The target is the DUF1048 domain-containing protein from Enterococcus villorum.

Target sequence: MMFRKMIEEKKDWHAYMNRVKKLPEDYQMVYKECRKYFFKVLSVETFQMAECLQEILDLFEEGSTNGKAVLDITGKDIAAFCDGLIESQKY

Starting nanobody, numbered sequentially along the chain: QVQLVESGGGLVQPRGSLRLSCAASGFTISGNKLSWYRQAPGKEREMVSTILSFLGLTNYSDSVKGRFTISRDNAKNTVYLHMNSLKPEDTAVYYCNARYRGQNPWGQGTQVTVSS

Predicted starting complex, target first:
Amino acid sequence: MMFRKMIEEKKDWHAYMNRVKKLPEDYQMVYKECRKYFFKVLSVETFQMAECLQEILDLFEEGSTNGKAVLDITGKDIAAFCDGLIESQKY
Amino acid sequence: QVQLVESGGGLVQPRGSLRLSCAASGFTISGNKLSWYRQAPGKEREMVSTILSFLGLTNYSDSVKGRFTISRDNAKNTVYLHMNSLKPEDTAVYYCNARYRGQNPWGQGTQVTVSS
């Protein structure tokens, strides 16, 4: 019962990690900063944290494919970018 | 071409159950966020449930917590909404939505009617 669910979660985790590692170095650095910020401000909001991390990955993949610099997506204020993302995910 | 197609709606008695299906084509659901929304006549569309690819996490609106379950079958490329203990207030058109590479495809909707 839980064994099968855990395996499916590992497959999703590996797919997630591979996507992050394929980003350009500057994107990966900003991604890590966003992750640290989310862990600090959303520490007990597991779903919201995961949703924000998944959304950033989608945005960064689109931006890097289009040749944009990562700061063109986030702006220079990474915390403000992360705060805006948190607000946009509220239902 | 990215497409979502809902099915499984219908007429059901109060306290009954239904399972909705959302079949995806043109992309795989395994890497993407999928959600169920609903819209009753005269009301705004509201989120019902969301499932993330990351760690398989799920979320539910307060109005459906404990009664509805979202799930996915990656092999069938399909997301489900299992609805239990249905109430007349659950009557709505139910829509599937995905977040995919900057796009937000929607399905056409499937009608769920809970008799009063």

All structures and binding effects described here are model predictions, not experimental findings.

The first variant, S53N+F54M+G102D, alters two binder loops. In CDR2, Ser53 and the Phe54 backbone hydrogen-bond to target Gln54, while the Phe54 ring lies against target Trp13, Tyr16 and Ala50. In CDR3, the Gly102 backbone bonds to target Asp58. The model predicts greatly impaired binding and finds no reliable pose. Placing an aspartate near Asp58 may cause repulsion, but the three changes cannot be separated.

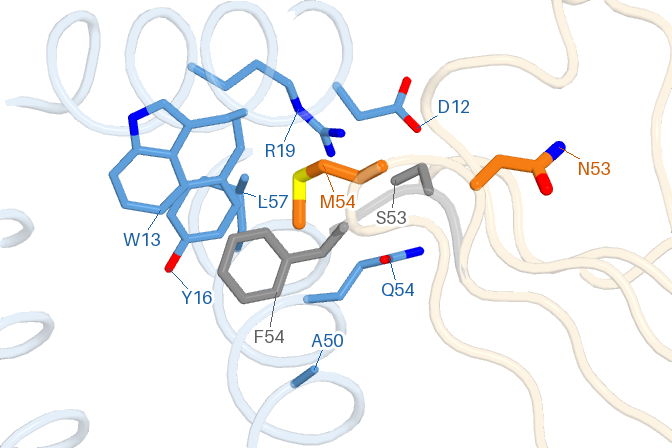
F54M and S53N laid onto the earlier pose near target Trp13, Tyr16 and Gln54, with old side chains gray, new ones orange and target residues blue. Only one of the repeated predictions is pictured each time, with dashes for its possible hydrogen bonds; the text goes by what most predictions agree on, which may be fewer bonds.

F54M+G56R pairs the same replacement of the Phe54 ring with a change at binder Gly56, which only grazes target Asp12. The predicted interaction loses strength against the starting design, and its geometry is uncertain. Arginine might have paired with Asp12, but any such benefit appears outweighed by its bulk or by the methionine.

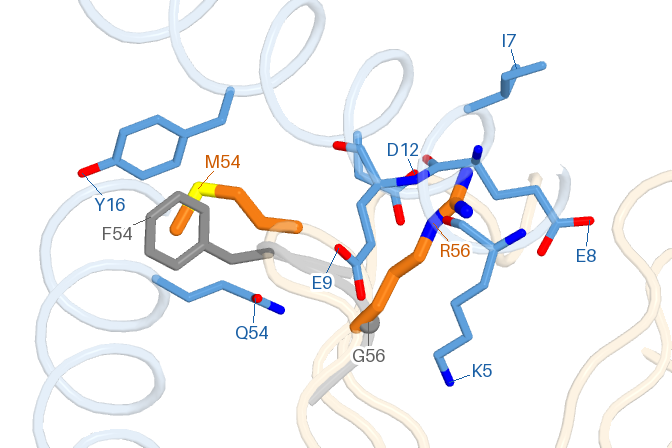
F54M and G56R laid onto the earlier pose near target Asp12, Tyr16 and Gln54.

L57N changes a CDR2 leucine that rests against target Phe47. This variant behaves in the model as a severely compromised binder, with no dependable placement. Asparagine is similar to leucine in size but polar, which suggests that Phe47 needs a nonpolar partner.

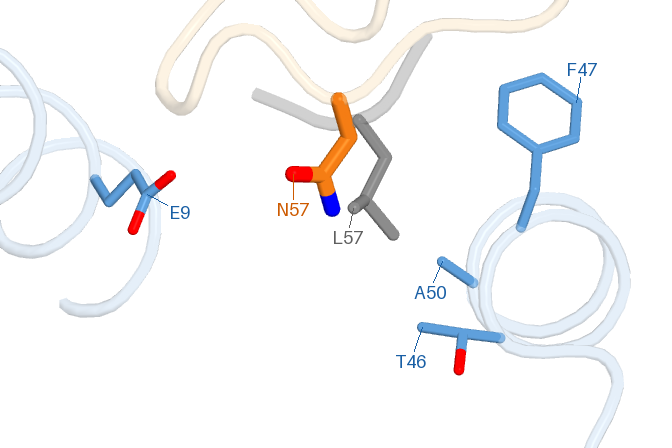
L57N laid onto the earlier pose near target Thr46, Phe47 and Ala50.

L52F+L57I changes that leucine together with binder Leu52, which fits against target Phe47, Ala50 and Glu51. Modelled binding is much poorer, and the pose is unresolved. Both replacements are hydrophobic, so shape probably matters too: either the larger ring or isoleucine's branch near the backbone could spoil the fit.

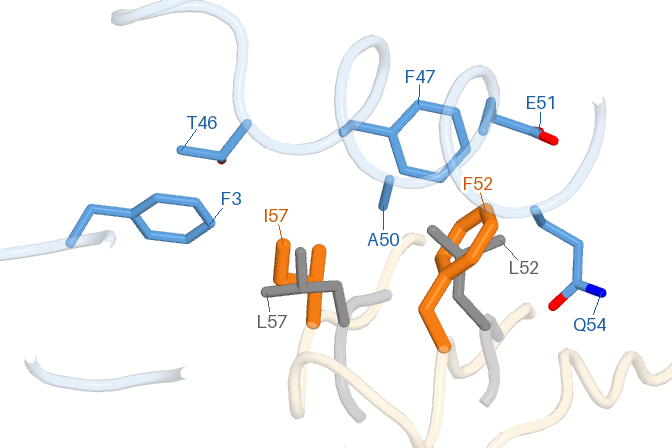
L52F and L57I near target Phe47, Ala50 and Glu51.

R99D reverses the charge of a CDR3 arginine that lies along target Glu55 and forms a salt bridge with it. The computed interaction loses a great deal of strength, leaving no trustworthy pose. The likely cause is that an attractive pair gives way to a short acidic side chain facing an acidic surface.

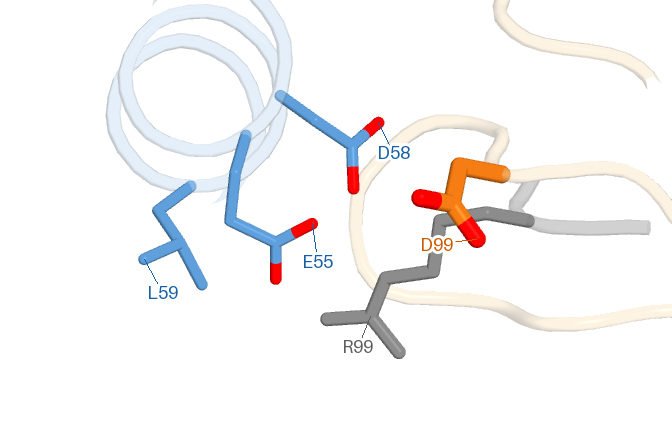
R99D near target Glu55, Asp58 and Leu59.

G102K adds a positive side chain where the binder's glycine backbone bonds to target Asp58. The variant is predicted to be a weaker binder and cannot be placed with confidence. Since lysine should suit the neighboring acids, the loop may depend on glycine's small size or backbone freedom.

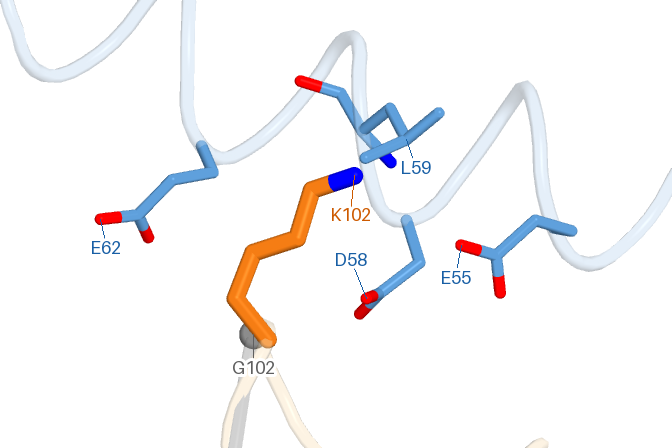
G102K laid onto the earlier pose near target Glu55, Asp58 and Glu62.

S53N, now on its own, replaces the binder serine that hydrogen-bonds to target Gln54. The model returns essentially unaltered binding, and the starting design remains the best so far. Asn53 only brushes target Asp12 and Gln54, so the serine's bonds seem dispensable. This also points to F54M or G102D as the problem in the first variant.

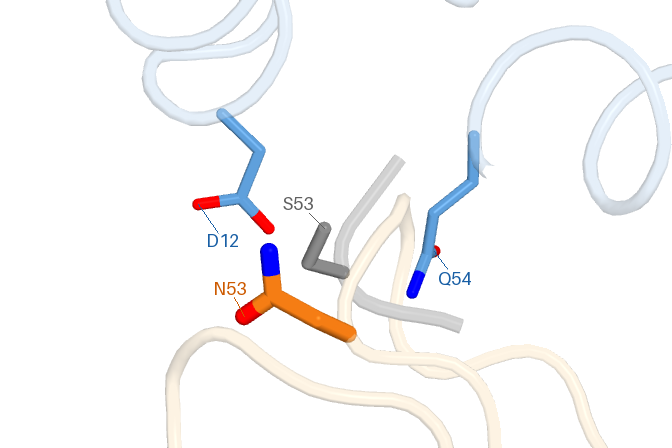
S53N near target Asp12 and Gln54.

G56V puts a branched side chain on the CDR2 glycine at the edge of target Asp12. The predicted interaction is far weaker, with no settled pose. So slight a contact does not explain the result. The loop may need a backbone conformation that valine adopts poorly.

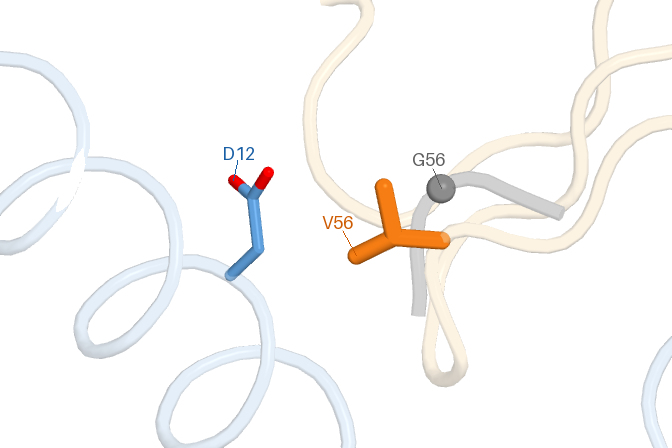
G56V near target Asp12.

G31H+L55F changes two binder residues with little contact: Gly31 in CDR1 skims target Arg19 and Gln54, and Leu55 in CDR2 skims Asp12. The variant behaves in the model as a greatly improved binder and becomes the best design so far. His31 lies against Arg19 and hydrogen-bonds to it, while Phe55 nestles among target Ile7, Trp13, Tyr16, Ala50 and Leu53. Binder Ser53 loses a hydrogen bond to Gln54. Both filling a hydrophobic pocket and engaging Arg19 plausibly help, though their shares are unknown.

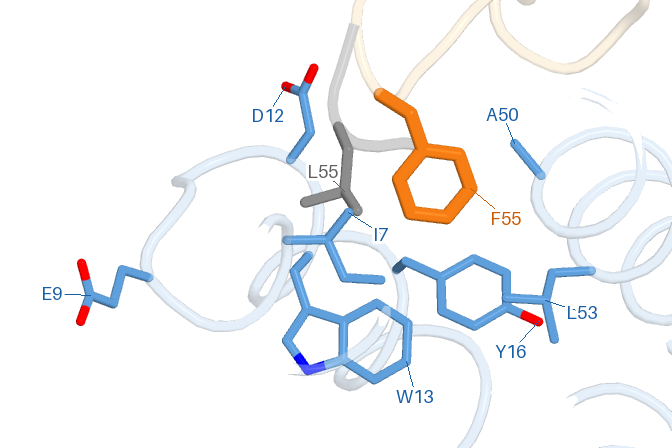
L55F among target Ile7, Trp13, Tyr16, Ala50 and Leu53.

N32T+T50W+L52V is built on this new design. Binder Asn32 lightly contacts target Gln54 and Asp58, while Thr50 and Leu52 both meet target Phe47. Predicted binding is heavily impaired, and no reliable complex emerges. Tryptophan may crowd Phe47 and valine may leave a gap, but neither effect is isolated from the other or from N32T.

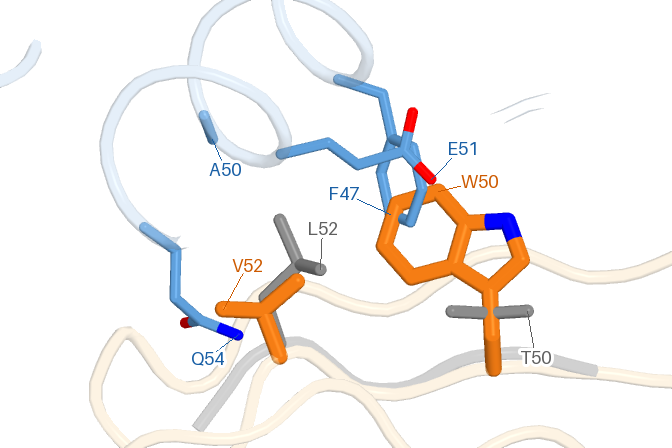
L52V and T50W laid onto the earlier pose near target Phe47, Ala50 and Glu51.

L52P changes only the binder leucine that spans target Phe47, Ala50 and Glu51. The modelled interaction falls far below that of the best design so far, and its pose is uncertain. Proline shortens the side chain's reach and constrains the backbone, either of which could disturb the way CDR2 meets the target.

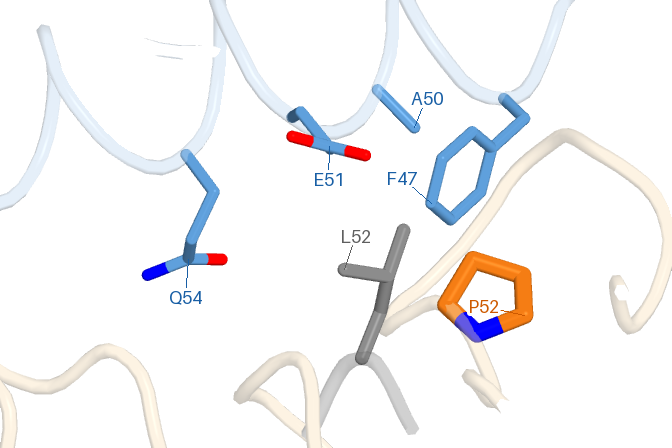
L52P near target Phe47, Ala50 and Glu51.

F54I+L57D changes two hydrophobic CDR2 residues. With Phe55 present, binder Phe54 now contacts target Tyr16, Arg19, Gln54 and Leu57, while the binder's own Leu57 rests against target Thr46 and Phe47. The variant is predicted to be a much poorer binder, without a dependable pose. A charge beside Phe47 could account for this, in keeping with L57N, so isoleucine's effect remains unclear.

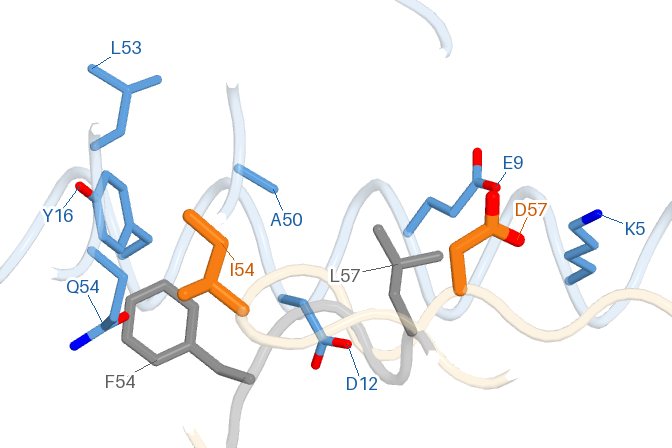
F54I and L57D near target Tyr16, Ala50, Leu53 and Gln54.

F54S swaps the same binder ring, lying by target Tyr16, Arg19 and Gln54, for a small polar group. The model predicts improved binding, making this the best design so far. Ser54 keeps the backbone bond to Gln54 and adds hydrogen bonds to Gln54 and Arg19. Elsewhere, binder Asn32 gains a hydrogen bond to target Asp58, and binder Arg101 a salt bridge with target Glu62. With Phe55 filling the pocket, position 54 seems better used for hydrogen bonding, which neither methionine nor isoleucine readily provides.

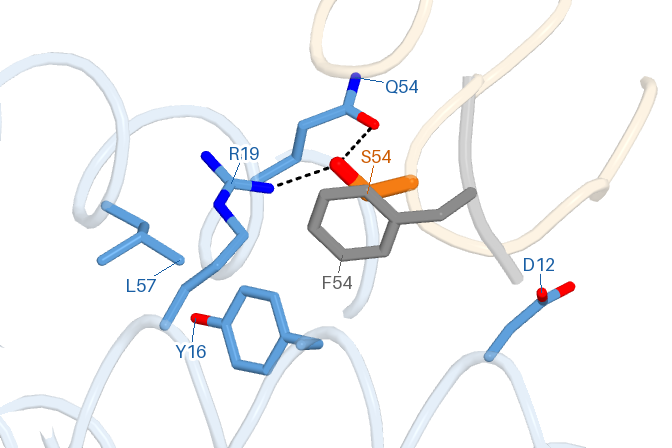
F54S near target Tyr16, Arg19 and Gln54.

N32H+S53N+N59D comes next. Binder Asn32 bonds to target Asp58, the backbones of Asn32 and Ser53 bond to target Gln54, and binder Asn59 touches target Phe47. The predicted interaction gains strength, and all three changes are carried forward. His32 lies against Asp58 without the former hydrogen bonds, Asn53 retains the backbone bond, and Asp59 stays beside Phe47 while adding a hydrogen bond to target Tyr91. Binder Ser54 loses its bond to Arg19. The Tyr91 bond or the histidine's packing may explain the gain, as S53N alone was neutral in the starting design.

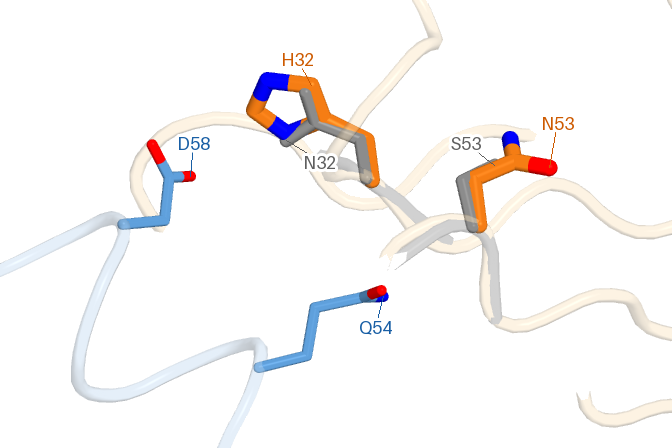
N32H and S53N near target Gln54 and Asp58.

F55Y+G102E adds a hydroxyl to the binder ring in the Trp13 and Tyr16 pocket, and an acid at Gly102, which now only skirts target Glu55 and Leu59. The variant behaves in the model as a badly compromised binder that cannot be reliably placed. Burying the hydroxyl may be costly, but the loss of glycine could suffice, as G102K suggests.

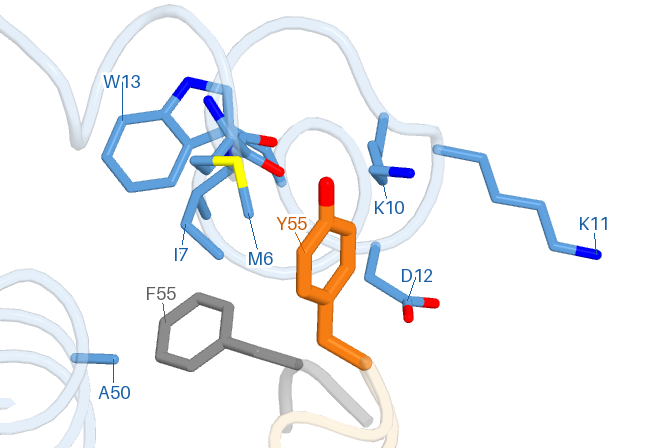
F55Y laid onto the earlier pose near target Ile7, Trp13 and Ala50.

H31G+K33R+L57K alters CDR1 and CDR2. Binder His31 bonds to target Arg19, Lys33 forms a salt bridge with target Glu51 and hydrogen bonds with Gln89, and Leu57 contacts target Ile7 and Phe47. Computed binding is greatly impaired, with no clear pose. Removing the histidine and charging a hydrophobic contact are both plausible causes, so the effect of arginine at position 33 is unknown.

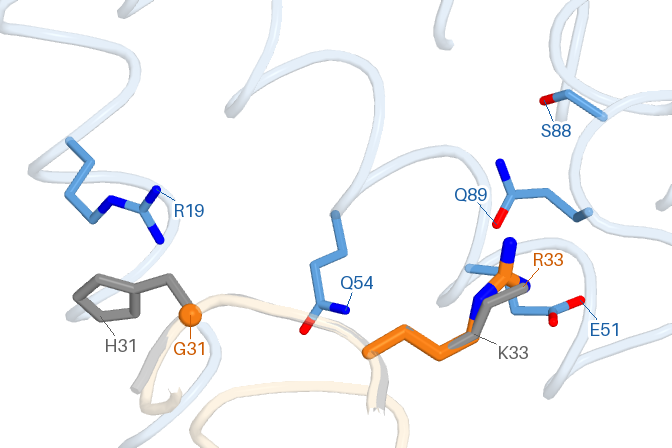
K33R and H31G laid onto the earlier pose near target Arg19, Glu51 and Gln89.

G56N+D59E changes the binder glycine near target Asp12 and lengthens the aspartate that touches target Phe47 and bonds to Tyr91. The predicted interaction keeps about the same strength, and the changes are not carried forward. Asn56 still only grazes Asp12, and Glu59 keeps the Phe47 contact but not the Tyr91 bond. Binder Asn104 takes over from Met47 against Tyr91, and Ser54 regains its bond to target Arg19, so gains and losses may cancel. Asparagine adopts glycine-like backbone conformations more readily than valine or arginine, which may explain its tolerance here.

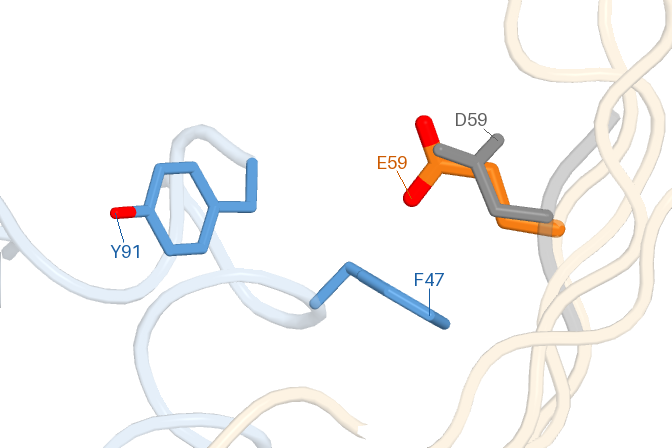
D59E near target Phe47 and Tyr91.

D59L+R99N+R101I removes three binder charges. Asp59 bonds to target Tyr91, Arg99 pairs with target Glu55 and bonds to Ser88, and Arg101 pairs with target Glu62 while its backbone bonds to Asp58. The variant is predicted to be a far weaker binder, and its pose is undetermined. Losing the salt bridges is a likely cause, consistent with R99D, although D59L may contribute.

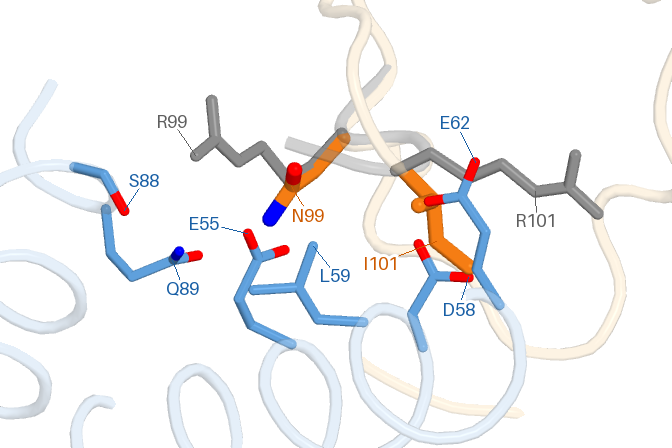
R101I and R99N laid onto the earlier pose near target Glu55, Asp58, Glu62 and Ser88.

The best design overall is therefore G31H+N32H+S53N+F54S+L55F+N59D. It has a confidently modelled interface and is predicted to bind far better than the starting nanobody.

Final sequence: QVQLVESGGGLVQPRGSLRLSCAASGFTISHHKLSWYRQAPGKEREMVSTILNSFGLTDYSDSVKGRFTISRDNAKNTVYLHMNSLKPEDTAVYYCNARYRGQNPWGQGTQVTVSS

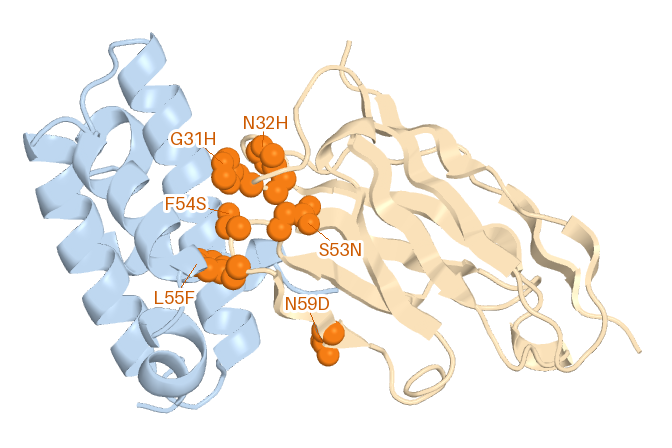
The final complex, with the target pale blue, the binder pale orange and side chains that differ from the start shown as orange spheres.

The predictions favor a binder with a hydrophobic center in CDR2. Phenylalanine at position 55 fills the target pocket formed by Ile7, Trp13, Tyr16, Ala50 and Leu53, while leucines at 52 and 57, supported by Thr50, cover target Phe47. With the pocket filled, a small hydrogen-bonding residue at binder position 54 suits target Gln54.

Around this center, the model favors polar and charged partners: binder His31 for target Arg19, His32 against Asp58, Lys33 for Glu51 and Gln89, and arginines at 99 and 101 for Glu55 and Glu62. Support for the histidines, Lys33 and Arg101 comes from contacts and combined changes only. There is some latitude at binder position 53 (serine or asparagine), 56 (glycine or asparagine) and 59 (aspartate or glutamate).

The predictions argue against polar or charged residues at binder position 57, reshaping Leu52, valine at 56, an acid at 99 and replacing Gly102 with a residue of either charge.